# Exploring a minibinder for a Bifidobacterium phage integrase

The target is a phage integrase family protein from Bifidobacterium.

Target sequence: MSNGDRKRRKWGCVVACKDADGRIVSWQARYQSPVNPRQRIYRRFGLEFQTEAYRWLDEEHALVIDHKKGIRRWTHPSARTMHGRVLFSSYATRFVADLRKKDGSELSGRSKRIQKAALDKLLPWFGETPMCDITEEFVNEWYAKACDEVRPSALEHAVWLLKRVMRAATERQPDGGPLCFVKLL

Starting minibinder: SEEEEFIQFMRNVFYYAGIASREEADALAAELRRMLAAGEITLEEMLENGEGYIEWAREYVARRRQ

Predicted structure:
């Protein structure tokens, strides 16, 4: 259904949450999941934040529209919030700590130092950024600057590590990886 | 199950966000399974308050390490 033809169409709702005396104590914004029609998606807002509840619905509506158009996959709001807690520094540090040789044994001391040095080139730029916020454009900006500041061999190692980290995060999301949300839909 | 899929998702966030070691994340997941099985929480409650479970996990880990 297209919302572009009906500017006044209401989407979702905000309901009052009441205490035993019938007094409104909070607001609950609600809408139907675009991927599971039996699942209601909701968020509560404190008494003084009714306007914020409607604003949240507008934001969620835009994400649902993008999902239906095939532009971007909708994910549950709680999963999005939790994805935002996984910073590059935390993910990449653990990724490097978990690296193993092809046969499953630990990397050599030299290999560990090389990976640590590569990580050290990435952390100043990427470290405080949530994994889900790292875009191709953000990487391109880093690379342009890094070309002028980092020796070629060190830059090569940093680029390879970055590619592996981002690939691992992507490959694990659909079906049970560290950021897998799809199965919950 | 949908419950187990969400628990595995939460376990991975606990580990990769730096909240818990691998062993601690496994323990957190086991506790969520126990609470669900006992009826102490529901999947809907977990989905509604995922951020609250991050703080719960931090507190759990802090107590475990003491």
């Amino acid at each position: 259904m297209s919302n572009g033809d009906r500017k006044r169409r209401k989407w979702g709702c905000v309901v009052a949450c009441k205490d035993a005396d019938g007094r409104i104590v909070s607001w609950q914004a609600r809408y139907q999941s675009p991927v599971n029609p039996r699942q209601r998606i909701y968020r509560r807002f404190g008494l003084e934040f009714q306007t914020e509840a409607y604003r949240w619905l507008d934001e969620e509506h835009a994400l649902v529209i993008d999902h239906k158009k095939g532009i971007r996959r909708w994910t549950h709001p709680s999963a999005r919030t939790m994805h935002g807690r996984v910073l590059f520094s935390s993910y990449a540090t653990r990724f490097v700590a978990d690296l193993r040789k092809k046969d499953g044994s630990e990397l050599s001391g030299r290999s560990k130092r090389i990976q640590k040095a590569a990580l050290d080139k990435l952390l100043p730029w990427f470290g405080e950024t949530p994994m889900c916020d790292i875009t191709e454009e953000f990487v391109n900006e880093w690379y342009a600057k890094a070309c002028d500041e980092v020796r070629p061999s060190a830059l090569e190692h940093a680029v390879w590590l970055l590619k592996r980290v981002m690939r691992a995060a992507t490959e694990r999301q659909p079906d049970g990886g560290p950021l897998c949300f799809v199965k919950l839909l | 199950s949908e419950e187990e899929e969400f628990i595995q998702f939460m376990r991975n966030v606990f580990y990769y966000a730096g909240i818990a070691s691998r062993e601690e994340a496994d323990a957190l997941a086991a506790e969520l399974r126990r609470m669900l099985a006992a009826g102490e929480i529901t999947l809907e409650e977990m989905l509604e308050n995922g951020e609250g479970y991050i703080e719960w996990a931090r507190e759990y880990v802090a107590r475990r390490r003491q």

Every structure and outcome here reflects a computational prediction of the interface, not a laboratory measurement.

## The first helix and its adjoining loop

The first candidate carries Gly18→Thr, at a binder loop position that only grazes the target's Ser90 and Arg94. Predicted binding is weaker than for the starting design. Threonine is just as peripheral, and although binder Val13 gains contact with target Val86, the contacts do not explain the decline. The loop may need glycine's backbone freedom.

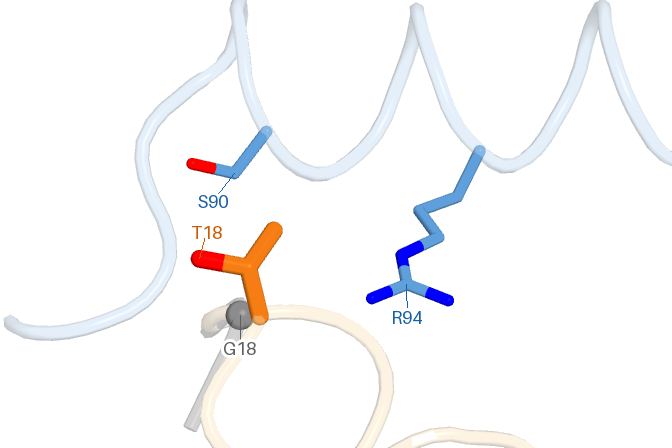
Gly18→Thr near target Ser90 and Arg94, with the old side chain in gray, the new one in orange and target residues in blue. These views use one predicted model apiece and draw its polar contacts as dashes; a bond that most other predictions lack is treated as absent in the text.

The starting design remains the current lead. Phe9→Tyr adds a hydroxyl to a first-helix ring that rests against target Ala79, Met82 and His83. The substitution is computed to be unfavorable. Tyrosine cannot be placed reliably, but a polar tip may be costly to bury in this largely nonpolar patch.

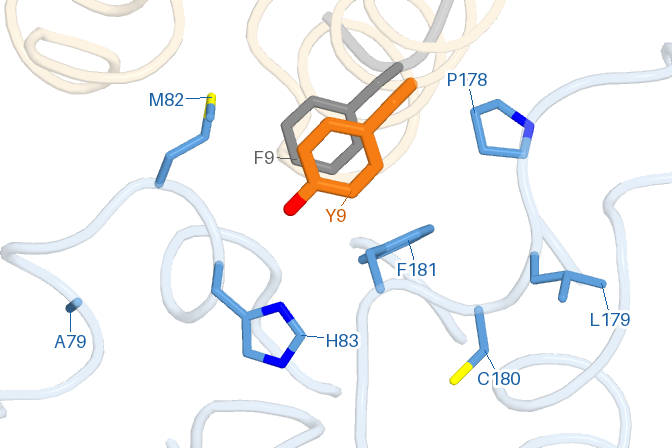
Phe9→Tyr beside target Ala79, Met82 and His83.

Tyr16→Leu replaces a ring that lies against target Tyr91 and Arg94. Predicted affinity is essentially unchanged, and the current lead keeps tyrosine. Leucine contacts target Val86 and Tyr91, with a backbone hydrogen bond to Ser90, so one set of interactions seems to compensate for the other.

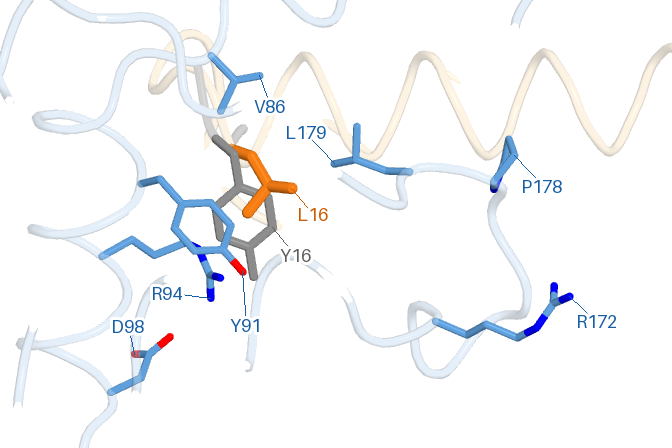
Tyr16→Leu among target Val86, Tyr91 and Arg94.

## The helices facing target Met82 and Arg85

Phe14→Lys + Glu48→Gln alters the binder's first and third helices. Phe14 only brushes target Met82, while Glu48 leans on target Tyr42 and hydrogen-bonds to it. The pair is predicted to destabilize the complex severely and is dropped. Neither new side chain has a dependable modelled position. Losing a phenylalanine that supports the binder's fold could be responsible, but the two effects cannot be separated.

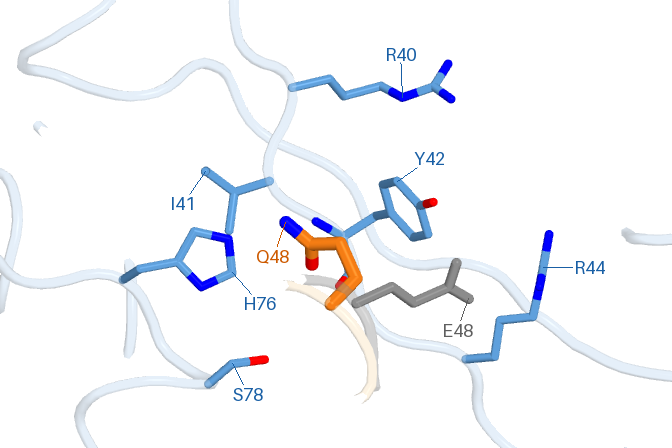
Glu48→Gln near target Tyr42, with the candidate laid onto the earlier design's pose.

Val13→Ala trims a first-helix side chain that touches target Met82. Predicted affinity is far lower. Where alanine sits is uncertain, though a lone methyl group is probably too small to fill the space beside the methionine.

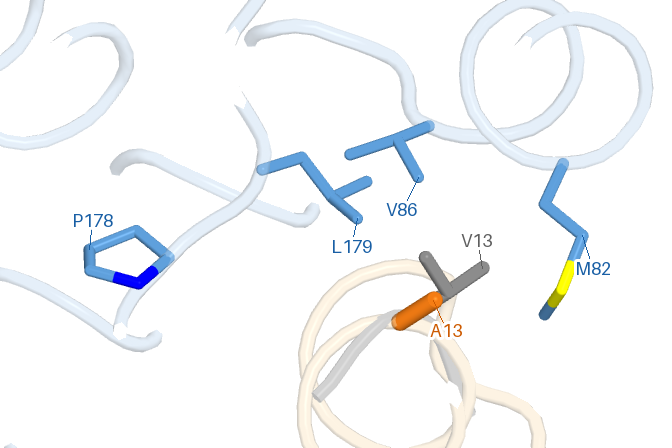
Val13→Ala near target Met82 and Val86.

On the third helix, Glu51→Lys reverses the charge of a residue that contacts target Thr81 and forms a salt bridge with Arg85. This candidate is predicted to bind much worse. The lysine's placement is unresolved, but repulsion from the positive arginine is a plausible cause.

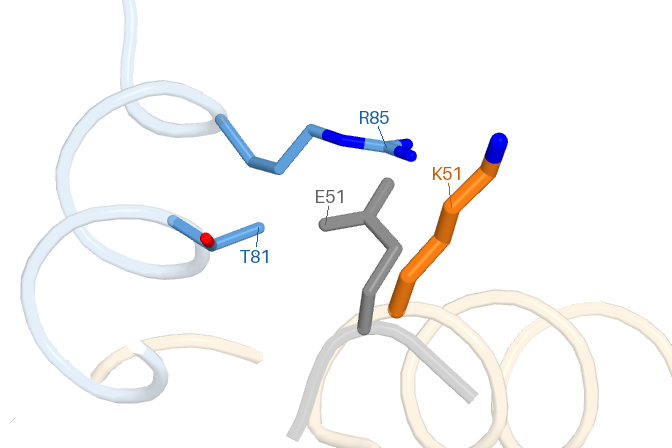
Glu51→Lys beside target Thr81 and Arg85.

Glu51→Asp shortens that same side chain next to target Thr81 and Arg85 while preserving its charge. The substitution is computed to be about neutral, so the starting design is still the current lead. Aspartate retains the salt bridge and gives up the threonine contact, which appears dispensable here.

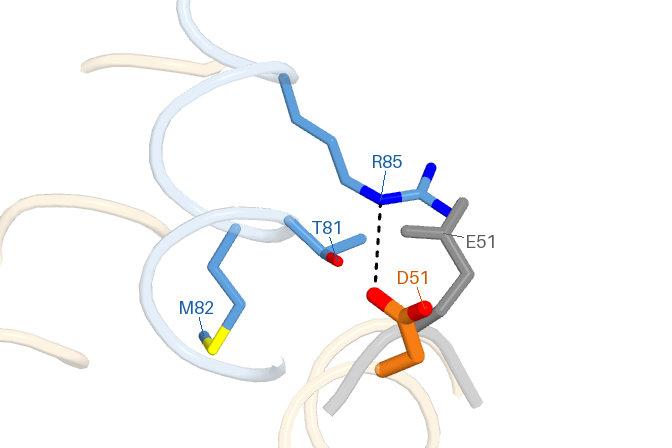
Glu51→Asp with target Thr81, Met82 and Arg85.

Val13→Ile adds a carbon to the binder side chain resting on target Met82. Predicted binding is stronger, and this candidate becomes the current lead. Isoleucine reaches both Met82 and His83 on the target, probably filling the space more snugly. Elsewhere, binder Phe6 meets target Met82, and binder Arg11 hydrogen-bonds to the backbone of target Asp175.

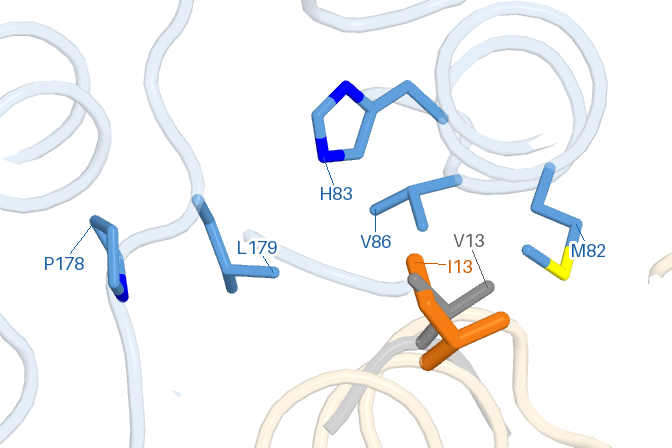
Val13→Ile beside target Met82, His83 and Val86.

## Around target Ala79 and its helix

Leu47→Trp puts a broad ring on the third helix, where leucine touches target His76 and makes a backbone hydrogen bond to Ser78. It is predicted to stabilize the complex and joins Ile13 in the current lead. Tryptophan keeps both interactions and extends to target Ala79, suggesting a benefit from covering more surface. Binder Gly18 also gains a backbone hydrogen bond to target Ser90, while binder Gly50 loses one to target Ser78 and binder Phe6 leaves target Met82.

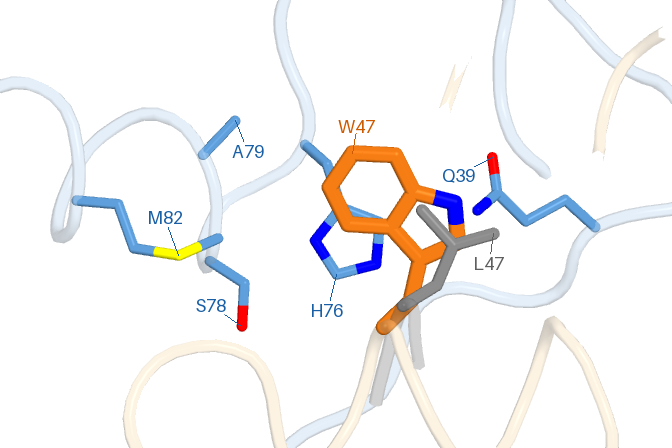
Leu47→Trp near target His76, Ser78 and Ala79.

Phe9→Asn exchanges the ring against target Ala79, Met82 and His83 for a small amide. The change is computed to be highly unfavorable. Asparagine merely skims target Gly177 and Pro178, and the hydrogen bond from binder Gly18 disappears. Together with the tyrosine result, this suggests that the site needs a side chain that is both large and nonpolar.

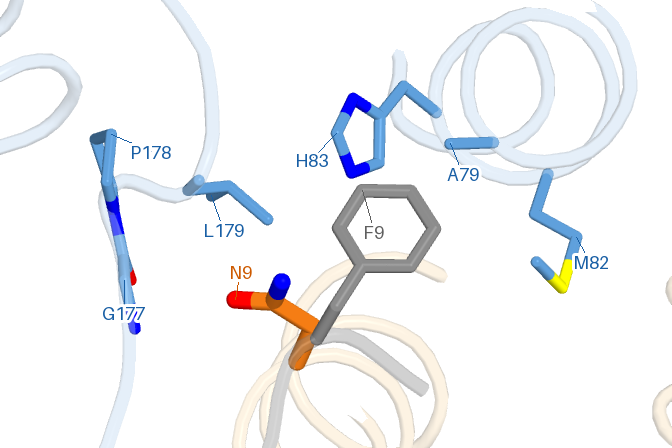
Phe9→Asn with target Ala79, Met82, His83, Gly177 and Pro178.

Glu51→Val removes the charge from the binder residue that touches target Thr81 and pairs with Arg85. Predicted affinity holds roughly steady, and glutamate stays. Valine keeps the threonine contact without a salt bridge. Since aspartate and valine are tolerated and lysine is not, avoiding positive charge seems to matter more than supplying negative charge.

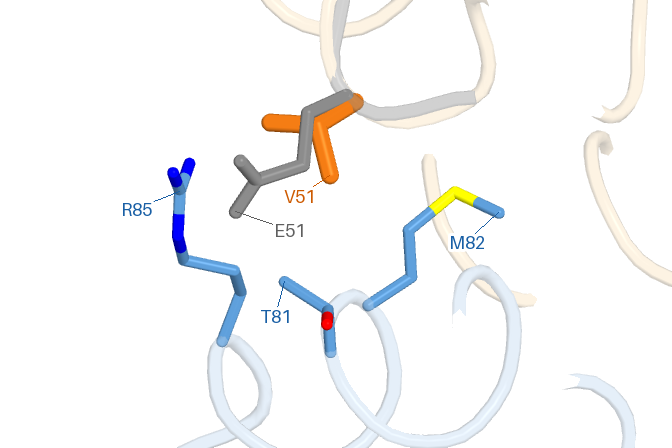
Glu51→Val beside target Thr81 and Arg85.

Ile13→Val restores the original residue where isoleucine meets target Met82 and His83, now with binder Trp47 present. The candidate is predicted to bind worse, so isoleucine is retained. Valine loses the histidine contact, supporting the idea that the extra carbon improves the fit.

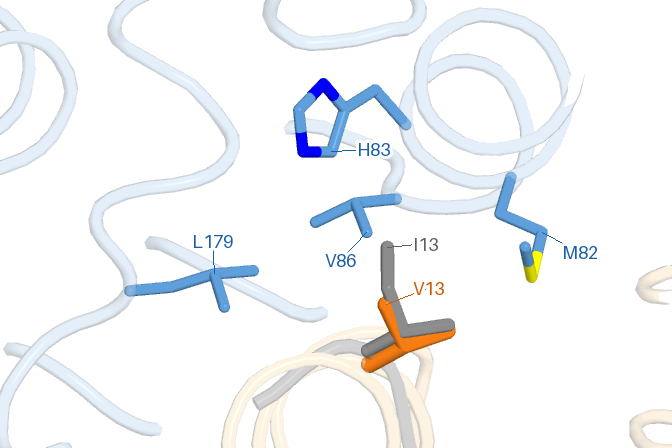
Ile13→Val near target Met82 and His83.

## The target's Gln173 loop and Met82 patch

Asn12→Tyr + Ile54→Leu changes two helices at once. Binder Asn12 hydrogen-bonds to the backbone of target Gly176, and binder Ile54 sits against target Met82. Predicted affinity is higher, and both substitutions enter the current lead.

Tyrosine lies against target His83, Gln173 and Pro174 and hydrogen-bonds to Gln173, while leucine spans target Met82 and Arg85. Binder Phe9 gains contact with target Asp175, although binder Glu48 lets go of target Tyr42. Broader packing may explain the gain, but neither substitution can be credited alone.

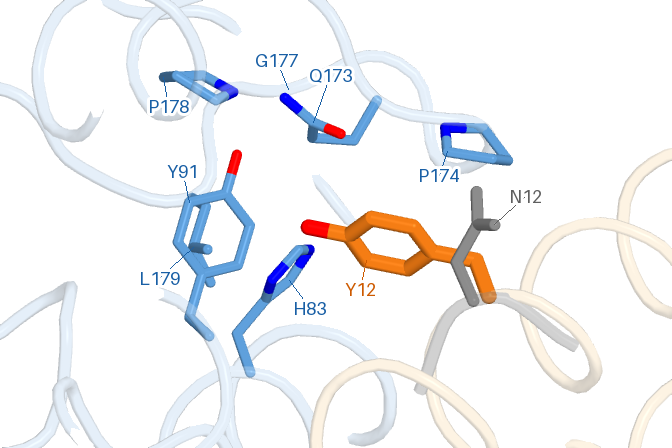
Asn12→Tyr among target His83, Gln173 and Pro174.

Leu54→Pro replaces the third-helix residue that spans target Met82 and Arg85. It is predicted to destabilize the complex. Proline touches only the methionine, and binder Glu51 loses its salt bridge, though binder Ile13 and Trp47 pick up contacts. Lacking a backbone amide hydrogen, proline probably disturbs the helix as well as offering less reach.

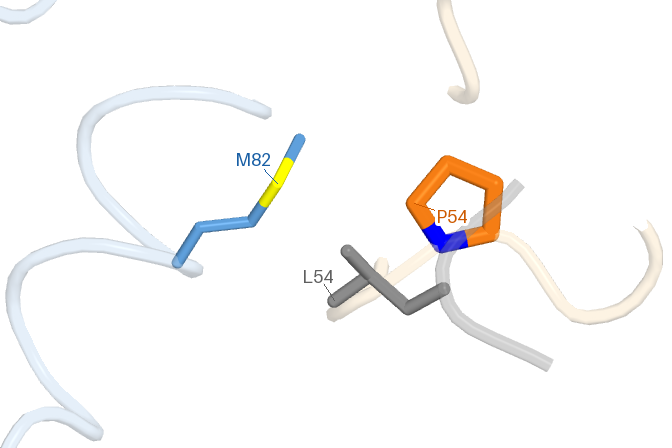
Leu54→Pro near target Met82, with the old binder laid onto the new pose.

Ile13→Tyr introduces an aromatic ring where the current lead's isoleucine contacts target Met82. Predicted binding is much weaker. Tyrosine touches target Met82, His83 and Val86 and hydrogen-bonds to the Met82 backbone. Despite further gains elsewhere, binder Phe9, Tyr12 and Leu54 lose their respective contacts with target Asp175, Pro174 and Arg85. The ring may be too bulky, pushing its neighbors out of place.

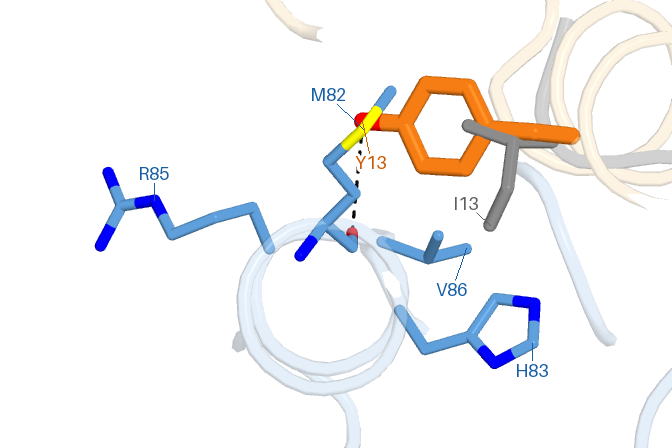
Ile13→Tyr beside target Met82, His83 and Val86.

Leu54→Val shortens the binder side chain lying across target Met82 and Arg85. The substitution is computed to be unfavorable, and leucine stays. Valine touches the same residues, so its contacts alone offer no explanation. Among other shifts, binder Tyr12 loses target Pro174 and binder Glu55 gains a salt bridge to target Arg85. Like proline, valine may suffer from being shorter and less suited to a helix than leucine.

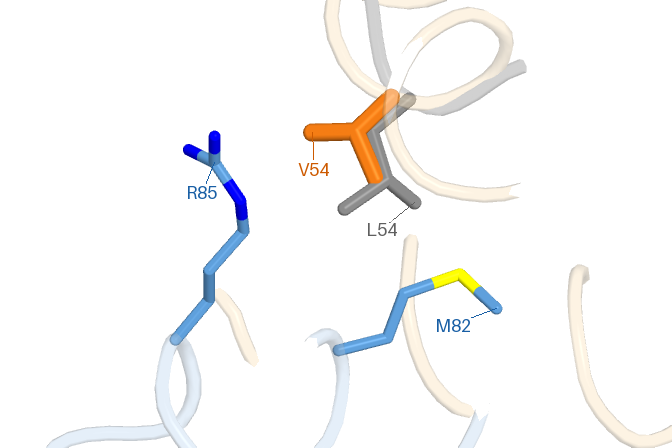
Leu54→Val with target Met82 and Arg85.

## What this target wants from a binder

The best design overall carries Asn12→Tyr + Val13→Ile + Leu47→Trp + Ile54→Leu. It is predicted to bind far better than the starting design, with a confidently modelled interface.

Final minibinder: SEEEEFIQFMRYIFYYAGIASREEADALAAELRRMLAAGEITLEEMWENGEGYLEWAREYVARRRQ

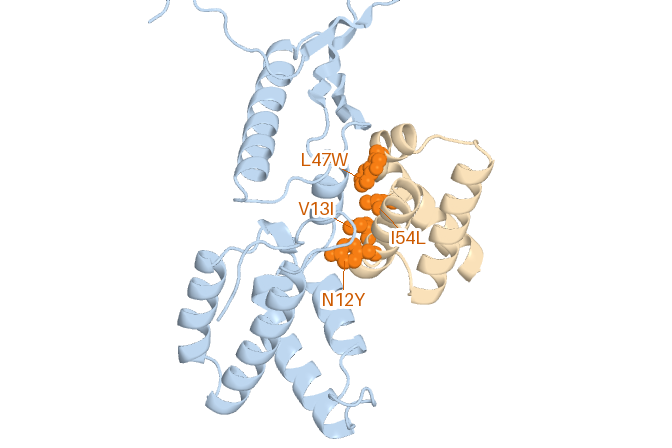
The final complex, with the target in pale blue, the binder in pale orange and side chains that differ from the start as orange spheres.

The predictions favor well-fitted nonpolar side chains around target Met82, supplied by binder Phe9, Met10, Ile13 and Leu54. On the flanks, they favor binder Trp47 against target His76, Ser78 and Ala79, and binder Tyr12 against the target's Gln173 loop, although that tyrosine's benefit is seen only together with Leu54.

Binder Tyr15 and Tyr16 cover the target's Tyr91 and Arg94 region, and binder Arg22 pairs with target Asp98. Of those binder positions, only 16 is varied, and leucine does about as well there. Binder position 51 accepts glutamate, aspartate or valine, so its salt bridge appears optional.

On the binder, the predictions argue against lysine at 51, tyrosine or asparagine at 9, proline or valine at 54, threonine at 18, and the Phe14→Lys + Glu48→Gln pair. Position 13 appears especially sensitive to size: alanine and valine seem too small and tyrosine too large, leaving isoleucine as the best predicted fit among those tried.